Designing a minibinder against a bacterial cold shock domain

The starting design was a 94-residue minibinder that laid two helices across the strands and neighbouring loops of its target, a bacterial cold shock domain-containing protein. All structures here were modelled, and every statement about binding is a prediction from those models rather than a measurement.

Target sequence: MRLKGKVKWFDSKKGYGFITREDGQGDVFVHWSEVKSEGFKTLVQGEEVEFSLKEDPKGVKAVEVERLAPPASPRPRQQQRPQARSGRGAPRGRR

Starting design: QPRLTITLRSRDKEDIMTAGASFINLIRGLLSEAEADKAARALMDFADDDDPNARYVVNLKNVSVDMRKPPGPPPTVTFTARGKGLSLTIRLAQ

The binder's first helix ran over the target's Tyr16, Phe18 and Phe29, with Glu14 forming a salt bridge to target Lys61. Its Ser22, Asn25 and Arg28 hydrogen-bonded to the target backbone at Val60, Asp27 and Gly24, respectively. On the second helix, Ala40, Leu43 and Met44 rested against target Phe18, Met44 also reached target Trp9, and Asp37 paired with target Lys8. Each variant was made from, and compared with, the best design so far, called the baseline. Replacements always refer to binder residues.

Variant 1. Glu14 to Arg and Arg28 to Lys together left computed binding about the same. In the first helix, Arg14 still touched target His31 but gave up Phe29 and the salt bridge to Lys61, while Lys28 lost the hydrogen bond to target Gly24 and only grazed Gly26. New contacts elsewhere, including a salt bridge from binder Asp45 to target Lys14, may have compensated. Neither replacement was kept.

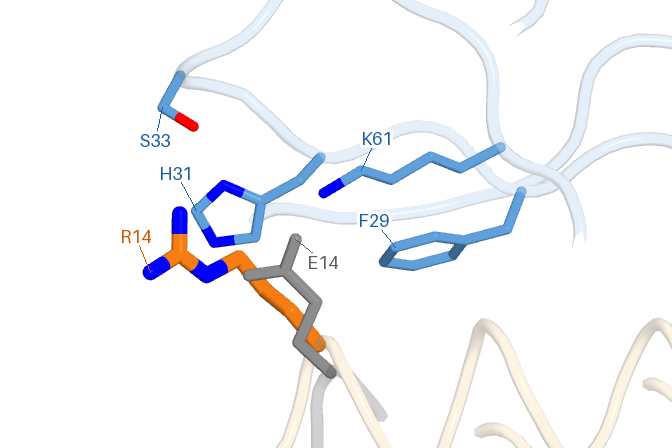
Glu14 to Arg near target Phe29, His31 and Lys61, with the old side chain gray, the new one orange and target residues blue. In every panel, a dashed line is a polar contact in that particular model; only those that persist from model to model count as bonds in the text.

Variant 2. With Leu8 to Phe, the modelled interaction was essentially unchanged. Both side chains lay against target Lys58 from the binder's first strand, so the larger ring found no new partner. Leu8 stayed.

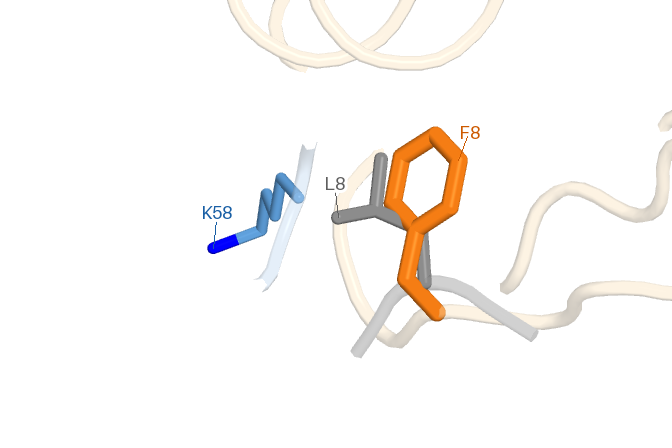
Leu8 to Phe beside target Lys58.

Variant 3. Thr18 to Leu, combined with Asp37 to Trp, made the design less likely to bind, by the model. Thr18 had fitted against target Gly59 and Val60, and Asp37 had paired with target Lys8. The variant could not be placed reliably, so its contacts were unknown. Crowding by either larger side chain, or loss of the charge pair, could have been responsible. Both were dropped.

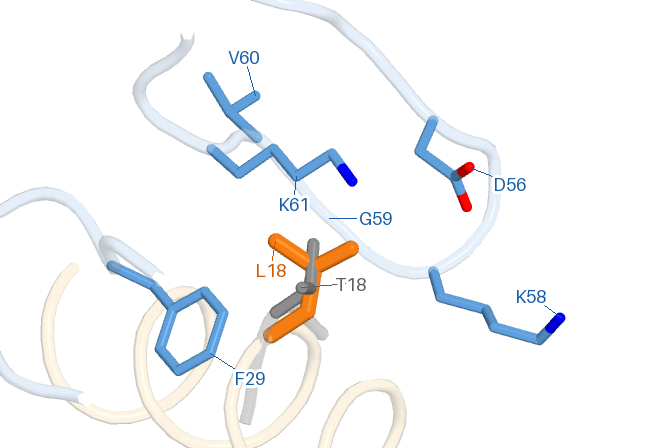
Thr18 to Leu among target Phe29, Gly59, Val60 and Lys61.

Variant 4. Ala40 to Leu was predicted to stabilize the complex. From the second helix, alanine had reached only target Phe18, whereas leucine also met Lys8, Trp9 and Asp27. Binder Arg41 came to rest on Trp9 as well. The larger hydrophobic side chain probably filled spare room beside the aromatic rings, and this design became the baseline.

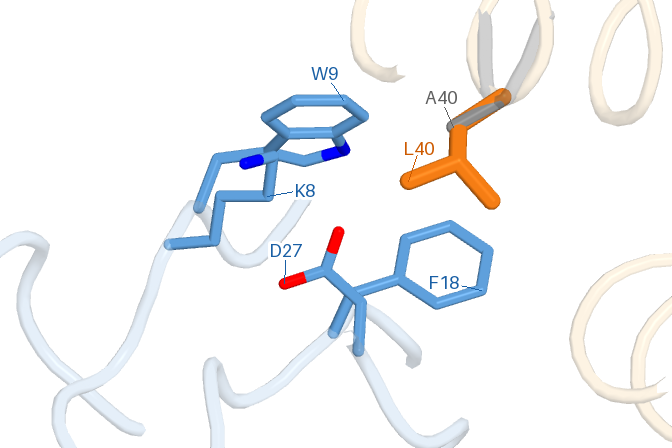
Ala40 to Leu with target Lys8, Trp9, Phe18 and Asp27.

Variant 5. Ala21 to Val made no appreciable difference to computed binding. Valine kept the first helix's contact with target Phe18 and added Asp27 and Val28. There was evidently room for it, but touching more residues did not in itself improve the prediction. Ala21 was retained.

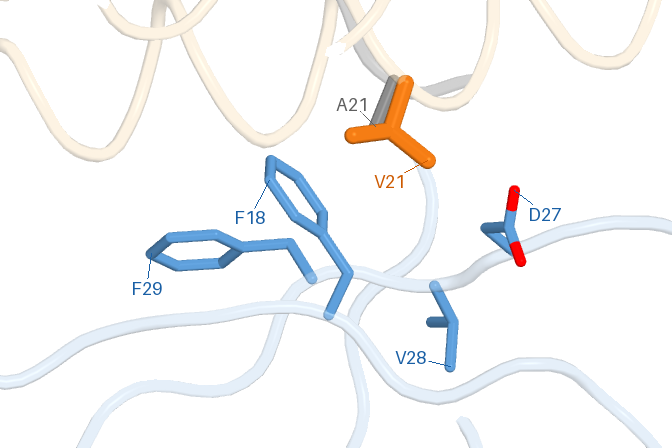
Ala21 to Val near target Phe18, Asp27 and Val28.

Variant 6. After Thr18 to Val, the design was about as likely to bind as before, by the model. Valine, similar in shape but lacking the hydroxyl, added target Phe29 and Lys61 to the contacts with Gly59 and Val60. Binder Asp45 gained a salt bridge to target Lys14, while binder Ala19 lost its backbone hydrogen bond to target Lys58. These changes may have cancelled, and the baseline stood.

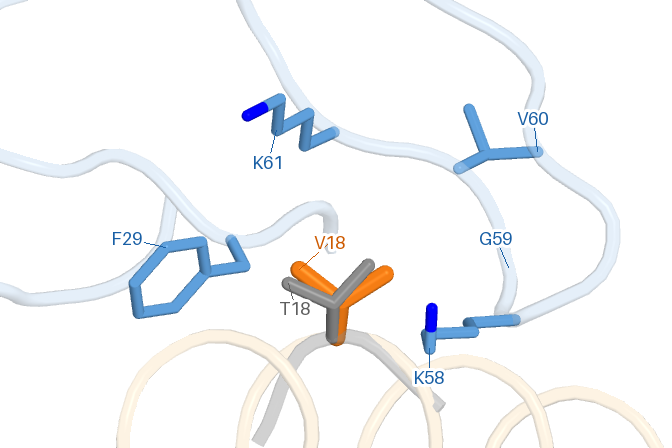
Thr18 to Val with target Phe29, Gly59, Val60 and Lys61.

Variant 7. Ala21 to Lys and Asn25 to His sent computed binding sharply down. Ala21 had sat on target Phe18, and Asn25 had touched target Gly26 and hydrogen-bonded to the backbone of Asp27. No dependable bound arrangement emerged for the variant. A long, charged lysine may not have fitted where alanine and valine did, or histidine may have disrupted the hydrogen bond. The pair was discarded.

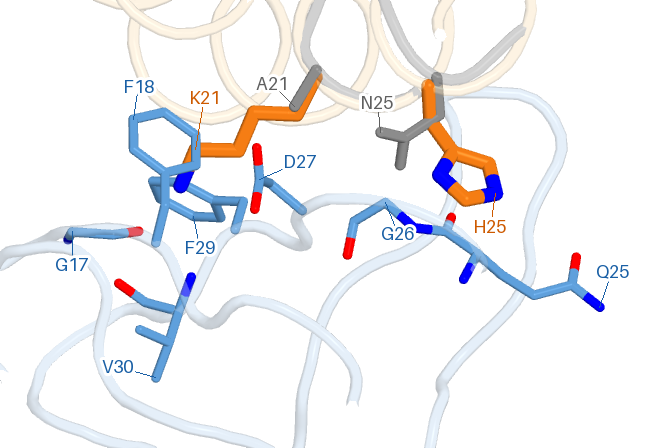
Ala21 to Lys and Asn25 to His, laid onto the earlier design's pose, near target Phe18, Gly26 and Asp27.

Variant 8. Glu33 to Asp, together with Leu40 to Ala, was predicted to destabilize the complex greatly. Position 33, in the second helix, had no lasting target contact in either form. Ala40 kept target Trp9 and Phe18 but fell short of Lys8 and Asp27, and binder Met44 lost touch with Phe18. Given variant 4, removing the leucine was the likelier cause, though Asp33 may have contributed. Glu33 and Leu40 remained.

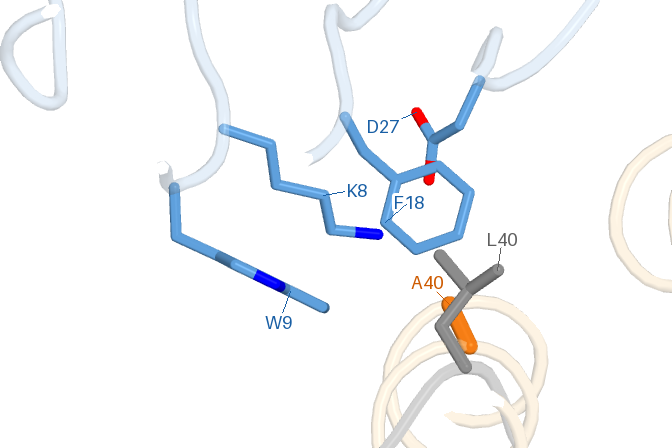
Leu40 to Ala with target Lys8, Trp9, Phe18 and Asp27.

Variant 9. Ser22 to Asp was expected neither to help nor to hurt. Aspartate preserved the first helix's hydrogen bond to the backbone of target Val60 and added contact with Gly59. The site thus seemed to accept more than one small polar side chain. The replacement was not adopted.

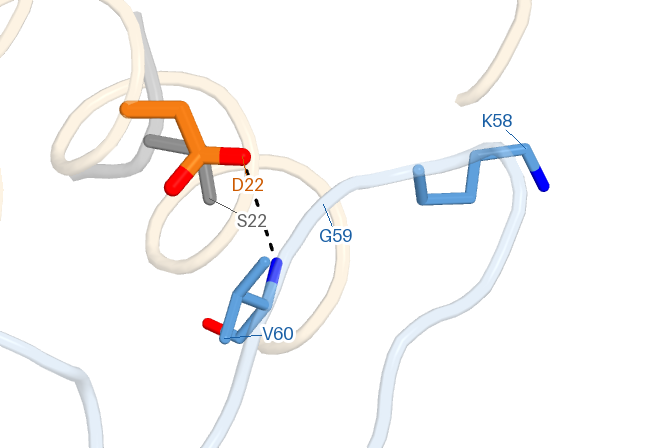
Ser22 to Asp beside target Gly59 and Val60.

Variant 10. With Met17 to Leu and Ser22 to Thr, the modelled interaction got stronger. Leucine lay on target Tyr16 and Phe29, as methionine had, and its less flexible side chain may have cost less to hold in place. Threonine kept the hydrogen bond to target Val60 and touched Gly59, but Asp22 had done the same without benefit. The contacts therefore did not show which replacement mattered. Both entered the baseline.

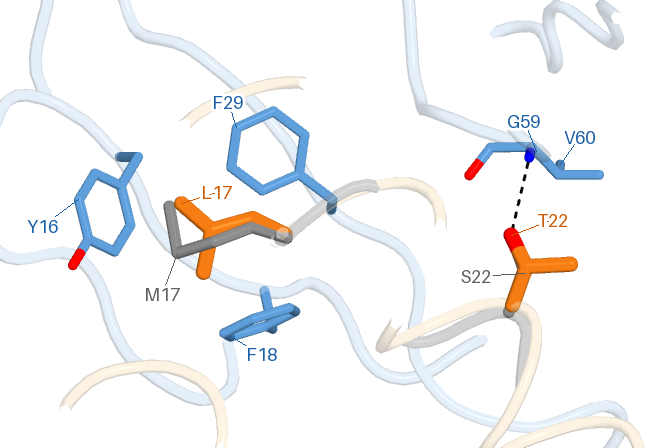
Met17 to Leu and Ser22 to Thr with target Tyr16, Phe29, Gly59 and Val60.

Variant 11. Computed binding went up with Ala36 to Arg. Alanine had made no consistent target contact from the second helix, whereas arginine was long enough to form a salt bridge with target Asp27. Binder Asn25 also gained a hydrogen bond to the backbone of target Gln25. These gains apparently outweighed the arginine's closeness to the target's positive Lys8, and Arg36 was carried forward.

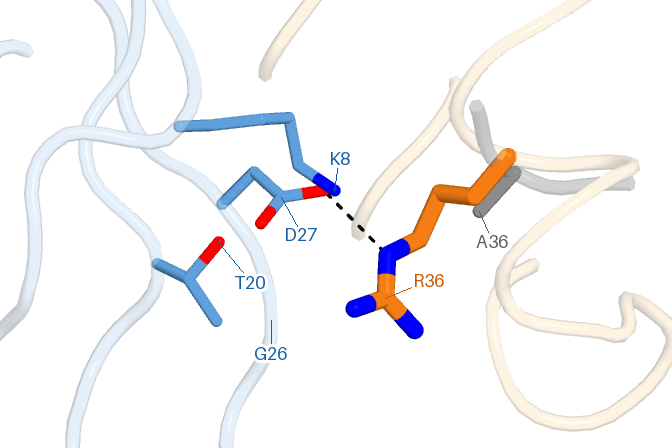
Ala36 to Arg near target Lys8 and Asp27.

Variant 12. Asp15 to Glu and Leu17 to Arg made the modelled interaction much weaker. Glu15 kept the salt bridge that Asp15 had by then formed with target Lys58, and Arg17 still lay on target Tyr16 and Phe29. Farther away, binder Asp37 lost its salt bridge to target Lys8, among other shifts. Burying a charge where leucine had covered aromatic rings was a plausible cost, although it was not tested alone. Both replacements were rejected.

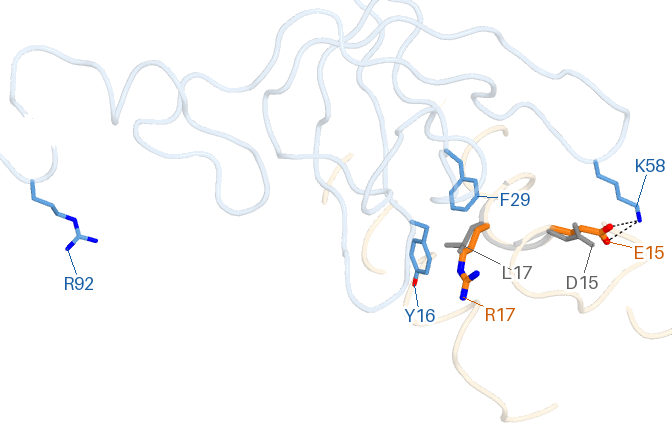
Asp15 to Glu and Leu17 to Arg with target Tyr16, Phe29 and Lys58.

Variant 13. Arg28 to Ala plus Arg41 to Tyr was expected to hurt considerably. Ala28 no longer reached target Gln25, and binder Asn25 lost its hydrogen bond to that residue's backbone. In the second helix, Tyr41 rested on target Trp9 just as arginine had. Weaker attachment to the target's loop may explain the drop, but tyrosine could also have been a poorer partner for the ring. Both arginines stayed.

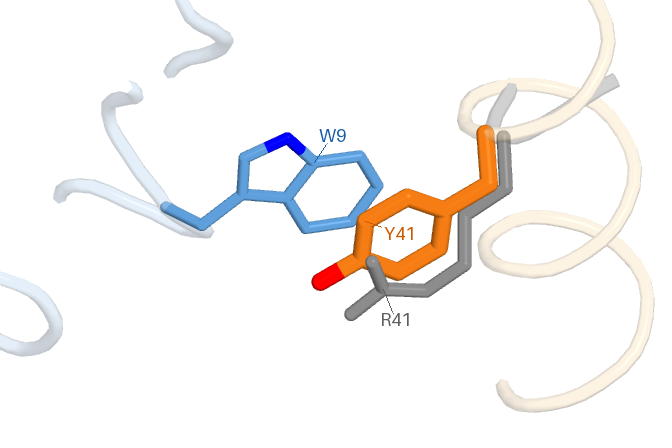
Arg41 to Tyr against target Trp9.

Variant 14. Thr18 to Val, this time with Ala93 to Leu, made the design more likely to bind, by the model. Val18 kept target Gly59 and exchanged Val60 for Phe29 and Lys61, while binder Asp48 lost its packing against target Lys14. Position 93, near the binder's C-terminus, made no stable target contact before or after. Since Val18 alone had been neutral on an earlier baseline, the gain could have come from its new surroundings or indirectly from Leu93. Both were kept.

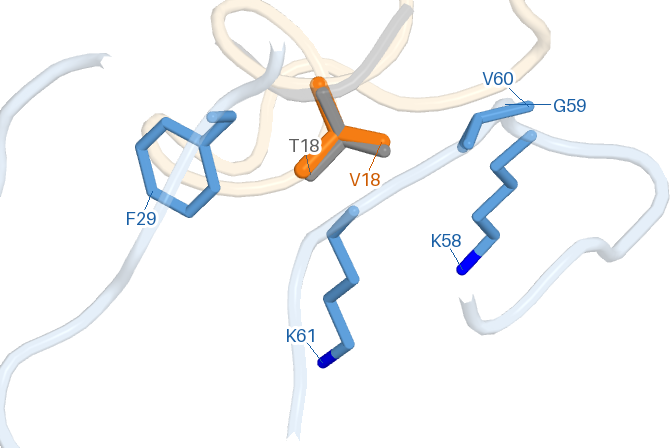
Thr18 to Val near target Phe29, Gly59 and Lys61.

Variant 15. Computed binding went down with Glu14 to Lys and Arg36 to Ile. Lys14 on the binder touched target Phe29 and His31 but could not pair with Lys61, and Ile36 merely brushed target Asp27. Both salt bridges were therefore gone. Variant 1 had tolerated a positive residue at 14 and variant 11 had favored arginine at 36, which pointed tentatively to position 36. The baseline was unchanged.

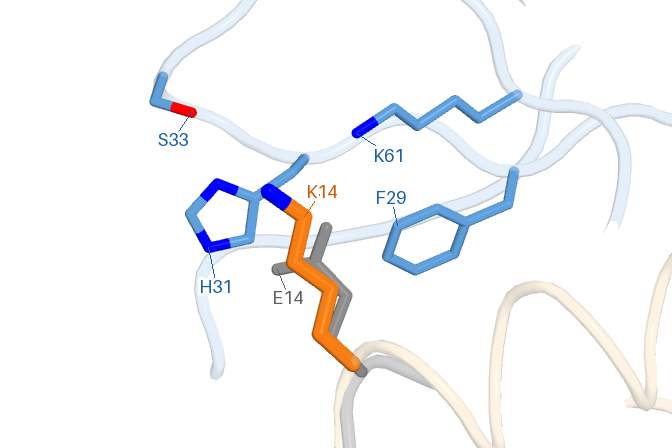
Glu14 to Lys near target Phe29, His31 and Lys61.

Variant 16. Val18 to Glu and Ala19 to Glu were predicted to destabilize the complex severely. Glu18 lost contact with target Phe29 and brought its negative charge close to target Asp56. Glu19 lay against target Lys58, which alanine had only skimmed, but formed no salt bridge, and binder Glu14 lost its pairing with target Lys61. Repulsion and lost hydrophobic contact were plausible causes. Neither replacement was retained.

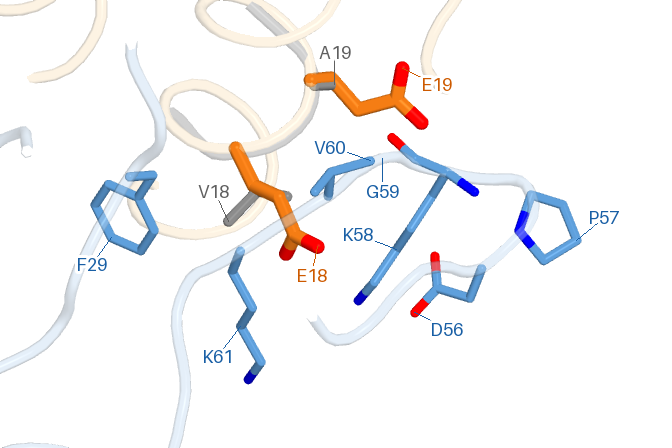
Val18 to Glu and Ala19 to Glu among target Phe29, Asp56, Lys58 and Lys61.

The best design overall was variant 14, which carried Leu17, Val18, Thr22, Arg36, Leu40 and Leu93. It had a confidently modelled interface and was predicted to bind far better than the starting design.

Final design: QPRLTITLRSRDKEDILVAGATFINLIRGLLSEAERDKALRALMDFADDDDPNARYVVNLKNVSVDMRKPPGPPPTVTFTARGKGLSLTIRLLQ

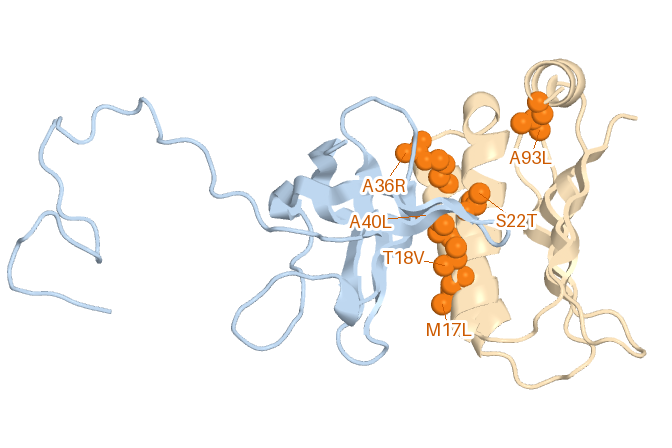
The whole final complex, with the target pale blue, the binder pale orange and side chains that differ from the start as orange spheres.

The predictions favored hydrophobic cover for the target's aromatic Trp9, Tyr16, Phe18 and Phe29. Leucine at binder position 40 had the clearest support, and it sat alongside Leu17, Met44 and small side chains at 18 and 21. Around this core, the preferred design used a small polar residue at 22 and Asn25 to hydrogen-bond to the target backbone, with Arg28 on target Gln25 and Arg41 on target Trp9. It also matched the target's charges: Arg36, supported by a single replacement, paired with Asp27, while binder Glu14, Asp15, Glu33, Asp37 and Asp48 met target lysines.

The predictions argued against shrinking position 40. More tentatively, because these replacements came in pairs, they disfavored charges at 17, 18, 19 or 21, extra bulk at 18, 25 or 37, and removal of the arginines at 36 and 41 or of the long side chain at 28.